# Substitutions in a minibinder against an archaeal 8-oxo-dGTP diphosphatase

The target is an archaeal 8-oxo-dGTP diphosphatase, an enzyme that hydrolyses an oxidised nucleotide. Its site spans a helix and neighbouring strands and loops, where leucine, valine and methionine lie among many acidic residues.

Target sequence: MKDHAVMMIRDDTGRILFIQRSMKKSTLPGAWSFPSGTVEEGEDVLLTAVRESMEELGVDVSPERVLSTLDLDEFSVRLHFILCSLVNGEPVIGEPDEIDAIDWMSMEDFFEKFSDDNIGHGLIWLRKNPDVWADLGIDNLK

Starting binder, 67 residues: MKKEERLRKLFKELFKVQIKKFKKEASPEESEEIVKEVKDFFKKGPSNEEMRKLLKKFFRLRKKIRR

Predicted starting complex, target first:
């Protein structure tokens, strides 16, 4: 079972950062998802969020809490959905073989715009579990 | 302030993890050199930007060693 940090990066307007998987990917090419990365040995999942945001997107984030976890048994992966505040930098595509596009949207706008055919497994689950994210909008920024 | 303070603490924890993993992966000579570099670095009271730059150096060095 591999642990993945799934970074739900929130800006100062309450929007969340989404990425589009490269069309070169063997799984879910072109699908929208959150930036994520594998937790390394000896690394806490919150530290993974900091490291991966720096490596893949060139930004500094402050992880606030783990909102939930999801086991994807078919892939032997545990997703940790981590609410992160953007602290410094503007996202750039640091790994163009992995990411085709990035965009900021509220969770509500994102789910209105994209069907399950176009999003990753974690996002499909989140659409069905709105209690995990329903209070992340601008009125709930702290 | 609170977010930047938390980030600074997390950078320091990430340094600890990166150094520990580097020591497992590198030669004794490389490990001794990096430990000295980090000690000298923190004596200067580094900014978050300076810490970020050194962390990125660790990421690159470890990538090179691992392959």

All structures and outcomes here are computed, with no measured affinities behind them. Substitutions are always in the binder, which meets the target mainly through its first and third helices.

## Trial 1: tyrosine in place of Phe11, aspartate in place of Glu13 and Phe59

On the first helix, Phe11 touches target Val50, Met54 and Asp60, and Glu13 touches target Leu47. On the third, Phe59 covers target Arg51, Met54 and Glu55. What does added polarity do?

Result: The combination is predicted to be neutral and is not kept. Tyr11 hydrogen-bonds to target Asp60, while Asp59 nears the like-charged target Glu40 and two salt bridges disappear. Gains and losses may cancel.

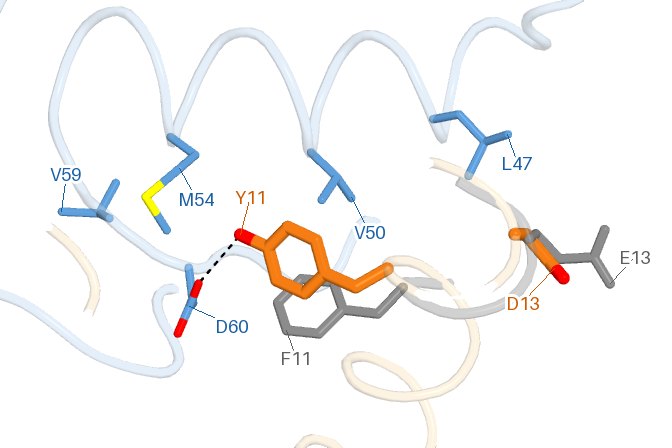
Tyrosine in place of Phe11 and aspartate in place of Glu13 near target Leu47 and Asp60, with old side chains gray, new ones orange and target residues blue. Here and below, any dashes link polar atoms that lie close in one sampled model; the text follows the consensus of the predictions, so the two can differ.

## Trial 2: alanine in place of Val35, leucine in place of Asn48, lysine in place of Arg60

These second- and third-helix residues make no lasting target contact. Do they matter?

Result: Predicted affinity increases, making this the best design so far. The new residues make no lasting contact either, but binder Leu14 reaches target Val50 and binder Lys24 pairs with target Glu41, suggesting an indirect effect.

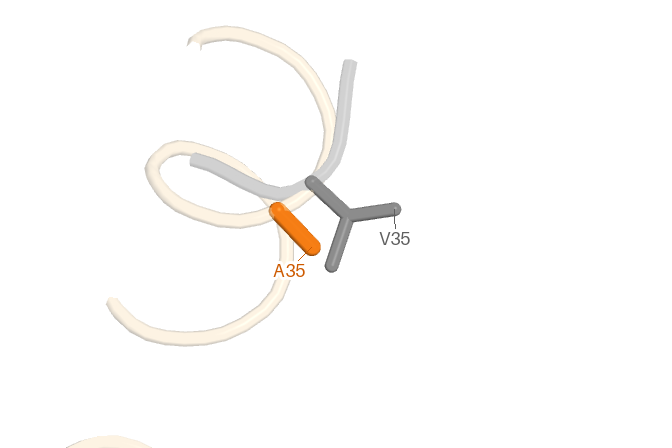
Alanine in place of Val35, with no target residue nearby.

## Trial 3: phenylalanine in place of Leu14, valine in place of Lys21, histidine in place of Lys24

Leu14 rests against target Leu47, Val50 and Arg51, and both lysines meet target Glu41. How does this first-helix variant fare?

Result: The modelled interaction gets much weaker, with no reliable binding geometry. Crowding at position 14 or removal of positive charge could be responsible.

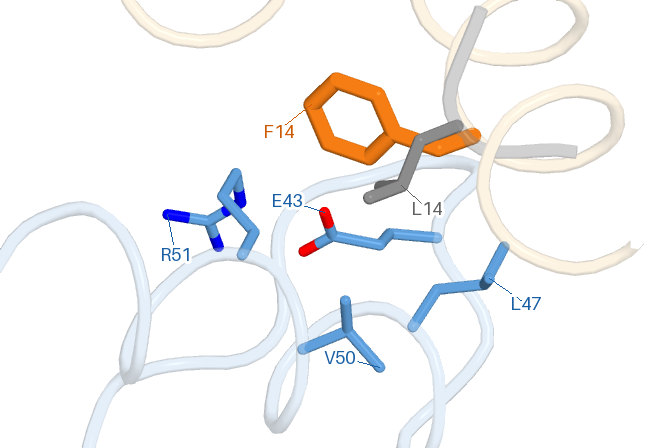
Phenylalanine in place of Leu14, overlaid on the earlier pose beside target Leu47, Val50 and Arg51.

## Trial 4: histidine in place of Arg6, phenylalanine in place of Leu10 and Leu14

Arg6 bonds to the target's Glu64 and Pro63 backbone, and both leucines touch target Leu47 and Val50. Do rings suit this stretch?

Result: Predicted affinity decreases sharply, and the binder cannot be placed with confidence. The rings may be too bulky, and histidine lacks arginine's reach.

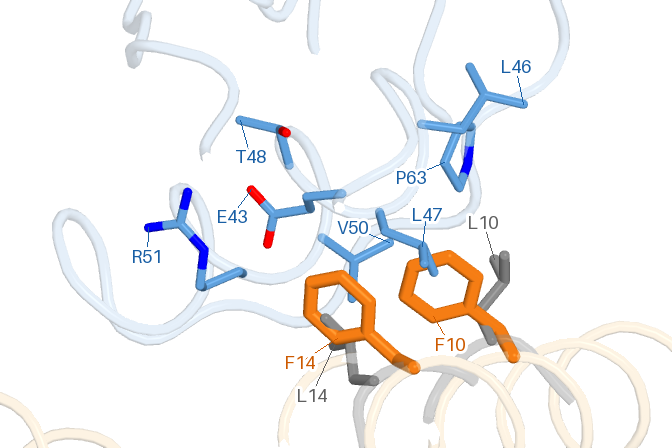
Phenylalanine in place of Leu10 and Leu14, overlaid on the earlier pose near target Leu47, Val50 and Pro63.

## Trial 5: isoleucine in place of Leu7, glutamate in place of Val17, tryptophan in place of Phe59

Leu7 touches target Asp60 and Val87, Val17 grazes target Gly42 and Leu47, and Phe59 covers the target helix. What happens?

Result: The set is predicted to be strongly deleterious. Trp59 keeps the old contacts, Ile7 loses target Asp60, and Glu17 sits by an acidic target loop that may repel it.

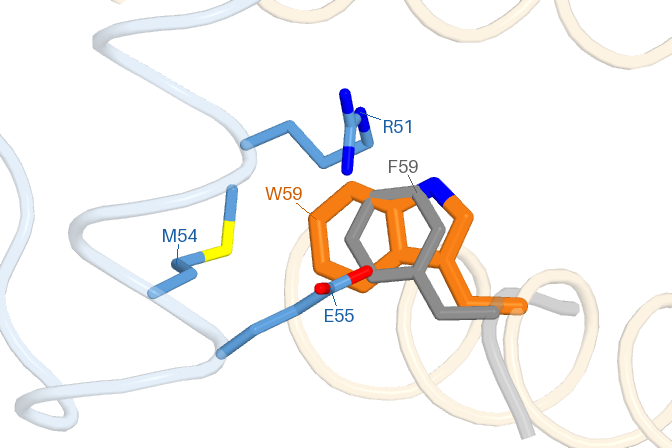
Tryptophan in place of Phe59, beside target Arg51, Met54 and Glu55.

## Trial 6: tyrosine in place of Lys21, aspartate in place of Phe59

Lys21 leans on target Glu41, and Phe59 on target Arg51, Met54 and Glu55. How does the interface respond?

Result: Predicted affinity decreases greatly. Tyr21 has no lasting contact, and Asp59 lies near the negative target Glu55. Repulsion may contribute, but Asp59 also appears in the neutral first trial, so context or losing Lys21 probably matters.

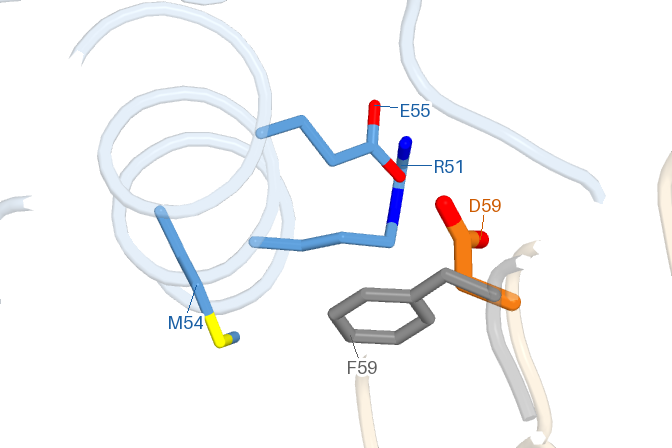
Aspartate in place of Phe59, beside target Arg51, Met54 and Glu55.

## Trial 7: histidine in place of Leu7, tyrosine in place of Leu14, glutamine in place of Phe59

Leu7 contacts the target's strands, and Leu14 and Phe59 its helix. What do more polar side chains bring?

Result: The modelled interaction gets far weaker, and no dependable pose emerges. Disturbing three hydrophobic contacts together is a plausible cause.

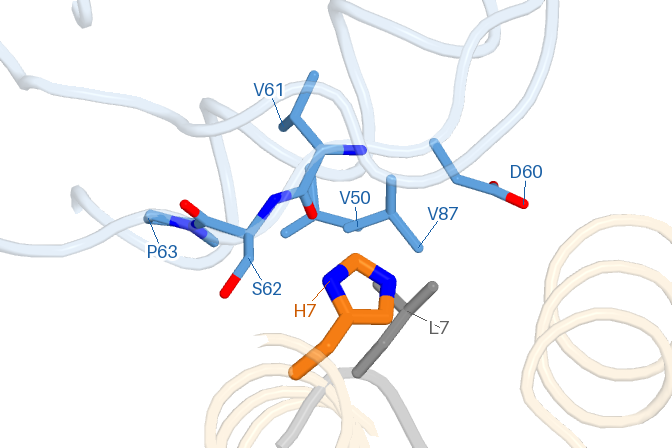
Histidine in place of Leu7, near target Asp60, Val61 and Val87.

## Trial 8: lysine in place of Glu4, isoleucine in place of Lys56, leucine in place of Phe58

Of these, only Lys56 steadily touches the target, at Met54. Which way does the prediction go?

Result: The substitutions are predicted to be beneficial and are carried forward. Lys4 grazes target Val87, binder Lys3 hydrogen-bonds to target Ser85, and Ile56 and Leu58 lack lasting contacts. Extra positive charge may suit this acidic target.

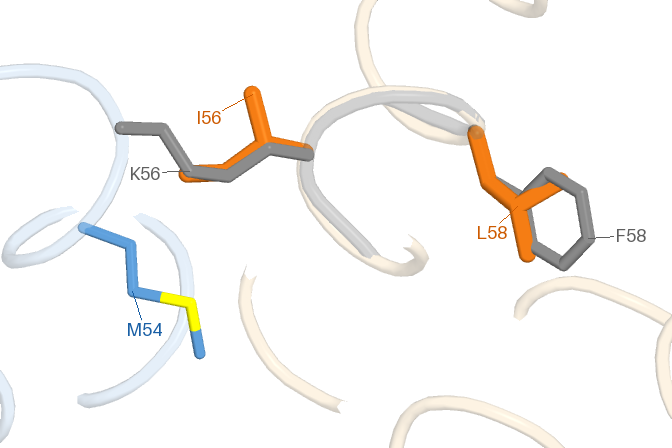
Isoleucine in place of Lys56 and leucine in place of Phe58, with target Met54.

## Trial 9: asparagine in place of Arg8, lysine in place of Met51, phenylalanine in place of Leu54

None of the three consistently touches the target. Does replacing them register?

Result: Predicted affinity decreases. The replacements also lack lasting contacts, so the interface offers no explanation.

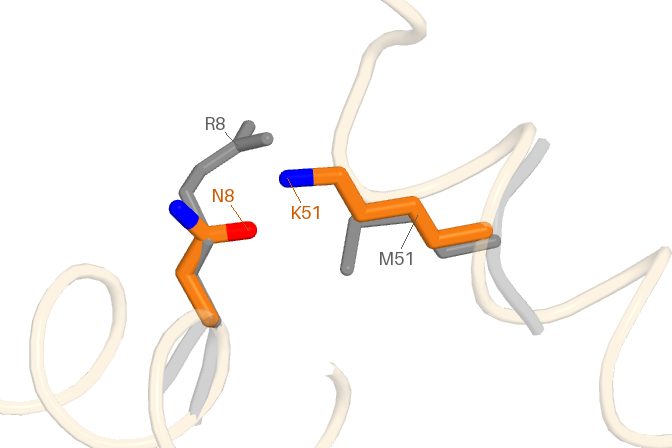
Asparagine in place of Arg8 and lysine in place of Met51, with no target residue nearby.

## Trial 10: alanine in place of Leu7, isoleucine in place of Phe11

Leu7 meets target Asp60 and Val87, and Phe11 meets target Val50 and Met54. What do smaller side chains do?

Result: The modelled interaction gets stronger, and this becomes the best design so far. Ala7 skims the target's strands and Ile11 keeps target Met54. Binder Arg52 gains target Gly58 and Val59, perhaps because less bulk lets it settle closer.

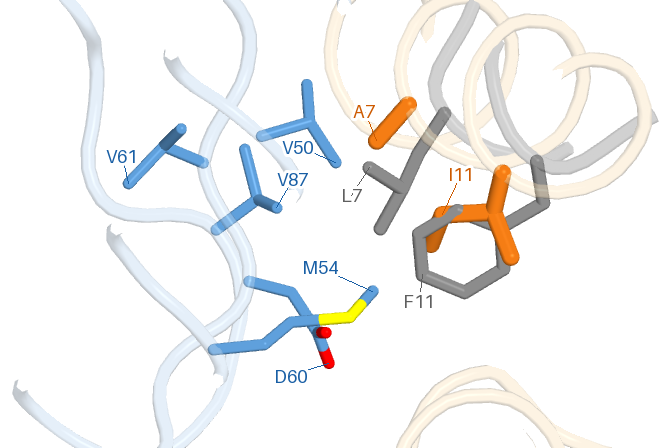
Alanine in place of Leu7 and isoleucine in place of Phe11, near target Met54, Val61 and Val87.

## Trial 11: leucine in place of Lys4, glutamine in place of Ala7

Lys4 now rests on target Val87, and Ala7 brushes target Val61 and Val87. How does this pair fare?

Result: Predicted affinity decreases steeply. Gln7 hydrogen-bonds to the target's Val61 backbone, but Leu4 loses contact, as does binder Lys3 with target Ser85, and binder Arg6 loses its salt bridge. The helix's start may be displaced.

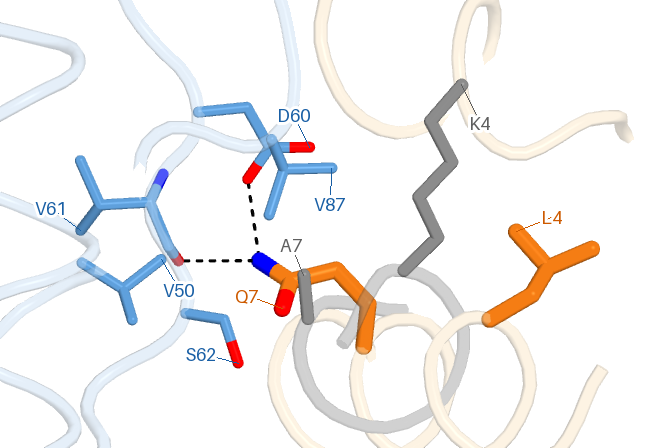
Leucine in place of Lys4 and glutamine in place of Ala7, near target Val61 and Val87.

## Trial 12: leucine in place of Ile11, lysine in place of Leu14, methionine in place of Ile56

Both isoleucines now touch target Met54, and Leu14 touches target Val50 and Arg51. What follows?

Result: The change is predicted to be highly deleterious, leaving the pose uncertain. A likely reason is lysine's charge in a hydrophobic contact beside target Arg51.

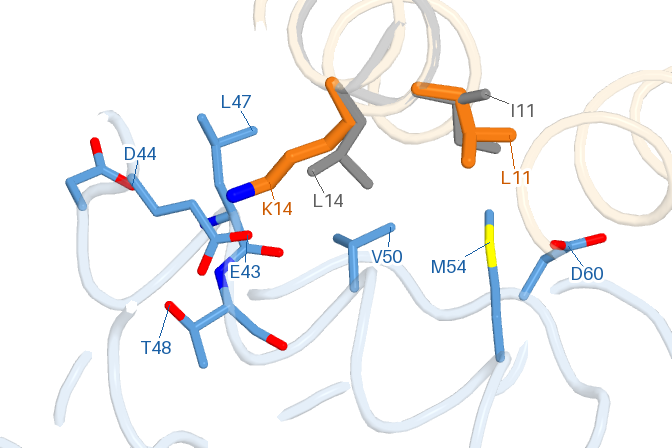
Leucine in place of Ile11 and lysine in place of Leu14, overlaid on the earlier pose near target Leu47, Val50 and Met54.

## Trial 13: alanine in place of Leu10, asparagine in place of Glu13

Leu10 spans target Leu47, Val50 and Pro63, and Glu13 touches target Leu47. What does shortening them do?

Result: The modelled interaction gets much weaker. Asn13 retains its contact, but Ala10 reaches only target Pro63, probably leaving a gap over the hydrophobic patch.

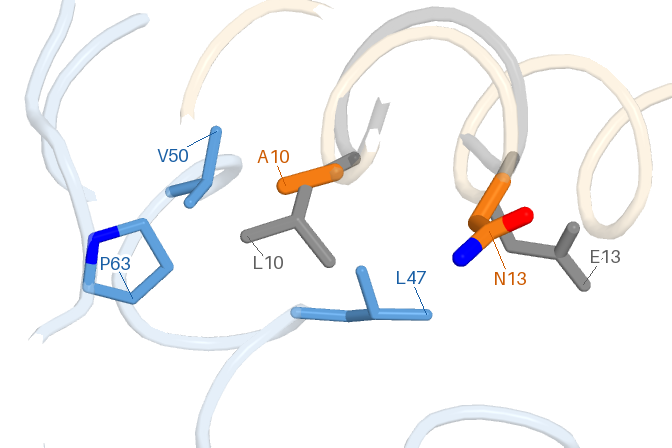
Alanine in place of Leu10 and asparagine in place of Glu13, with target Leu47, Val50 and Pro63.

## Trial 14: asparagine in place of Lys4, valine in place of Phe59, tryptophan in place of Lys63

Lys4 touches target Val87, Phe59 covers the target helix, and Lys63 grazes target Glu55 and Glu95. What comes of relocating the aromatic ring?

Result: Predicted affinity decreases. Trp63 nestles against target Glu55, Leu57 and Val92, but the binder shifts, Asn4 loses contact and Val59 misses target Arg51. The new packing seems to cost the first helix its hold on the target's strands.

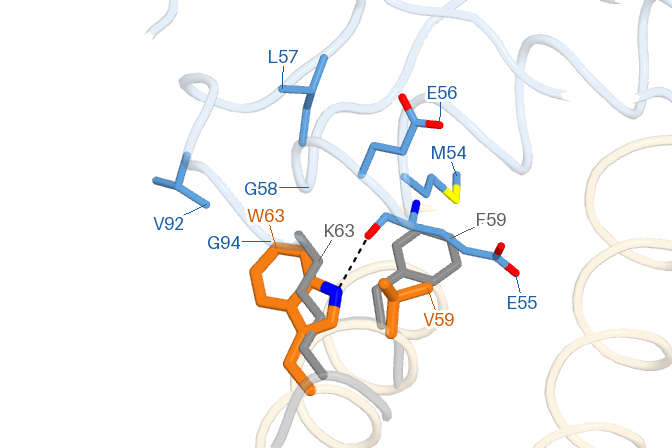
Valine in place of Phe59 and tryptophan in place of Lys63 near target Met54, Glu55 and Val92, with the old binder overlaid on the new pose.

## Trial 15: tyrosine in place of Arg6, valine in place of Leu10, leucine in place of Val17

Arg6 bonds to target Pro63 and Glu64, Leu10 covers target Leu47, Val50 and Pro63, and Val17 touches target Gly42. What is the effect?

Result: The trio is predicted to be strongly deleterious. Leu17 adds target Glu43, but Tyr6 offers only packing and Val10 keeps only target Val50. Lost polar bonds and shorter reach probably both count.

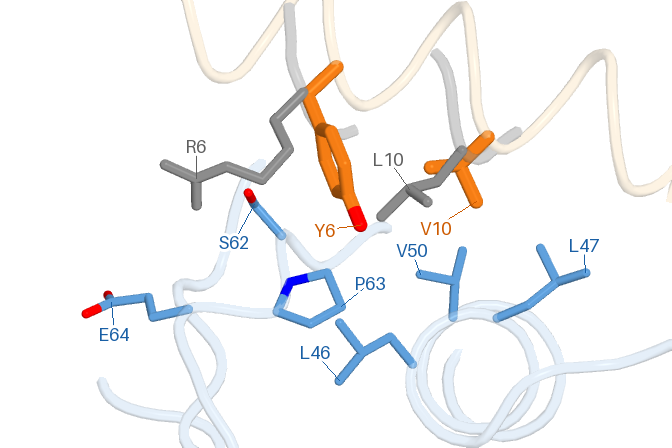
Tyrosine in place of Arg6 and valine in place of Leu10, near target Val50, Pro63 and Glu64.

## Trial 16: glutamate in place of Lys3, methionine in place of Arg6

Lys3 hydrogen-bonds to target Ser85, and Arg6 holds target Pro63 and Glu64. How does altering the charge here play out?

Result: The modelled interaction gets weaker. Glu3 lies against target Val87 and Met6 just reaches target Ser62, which apparently cannot replace the polar bonds.

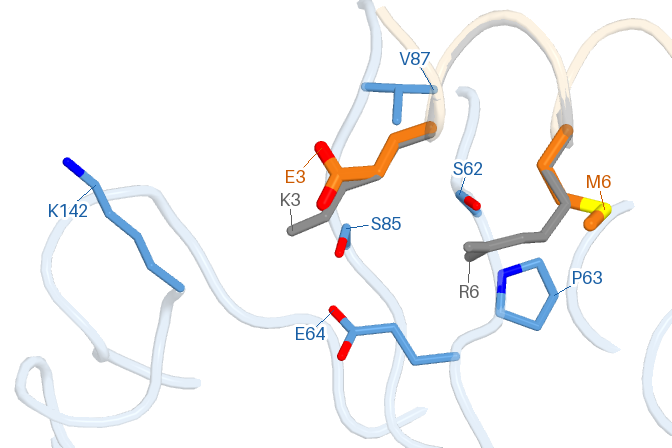
Glutamate in place of Lys3 and methionine in place of Arg6, near target Ser62, Glu64, Ser85 and Val87.

## Trial 17: glycine in place of Glu13, valine in place of Leu48, isoleucine in place of Arg52

Glu13 touches target Leu47, Leu48 skims the target's strands, and Arg52 bonds to the target's Asp60 and Gly58 backbone. How does this variant compare?

Result: Predicted affinity decreases sharply, with no trustworthy pose. Isoleucine cannot form arginine's side-chain bonds, and glycine may loosen the first helix, so either could contribute.

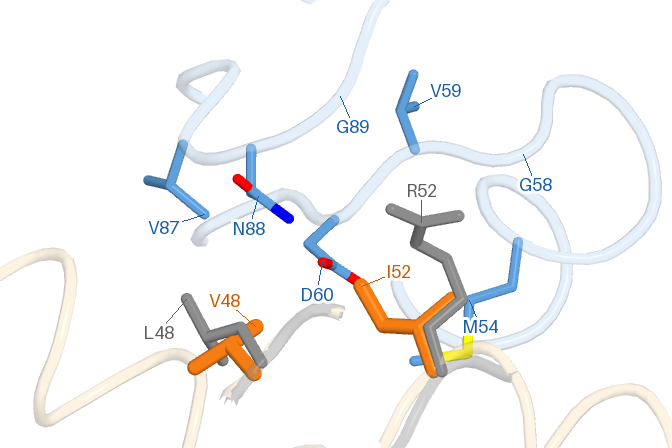
Valine in place of Leu48 and isoleucine in place of Arg52, overlaid on the earlier pose near target Gly58, Asp60 and Val87.

## The final design

The overall best comes from trial 10 and includes the substitutions of trials 2 and 8. Its predicted affinity is far above that of the start, and its interface is modelled with confidence.

Final sequence: MKKKERARKLIKELFKVQIKKFKKEASPEESEEIAKEVKDFFKKGPSLEEMRKLLIKLFKLRKKIRR

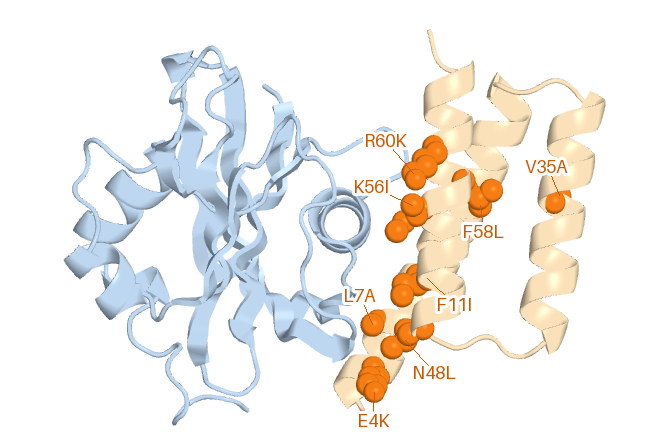
The final complex, with the target pale blue, the binder pale orange and substituted side chains as orange spheres.

## What does this target want from a binder?

Every trial combines substitutions, so single-position preferences are inferences. The predictions favor leucine at binder positions 10 and 14, over the patch around target Val50, and hydrophobic cover for target Met54 from binder Ile11, Leu55, Ile56 and Phe59. They also prefer the smaller pairing of Ala7 and Ile11 to the original residues.

Around this core, they favor positive side chains: binder Arg6 for target Glu64, binder Arg52 for target Asp60, and binder Lys21, Lys24, Arg62 and Arg66 for target Glu40 and Glu41. Binder Lys3 and Lys4 cover target Ser85 and Val87.

They disfavor variants with aromatic or charged residues at position 14, smaller or aromatic residues at position 10, or no arginine at 6 or 52, as well as new contacts gained at the expense of this polar rim.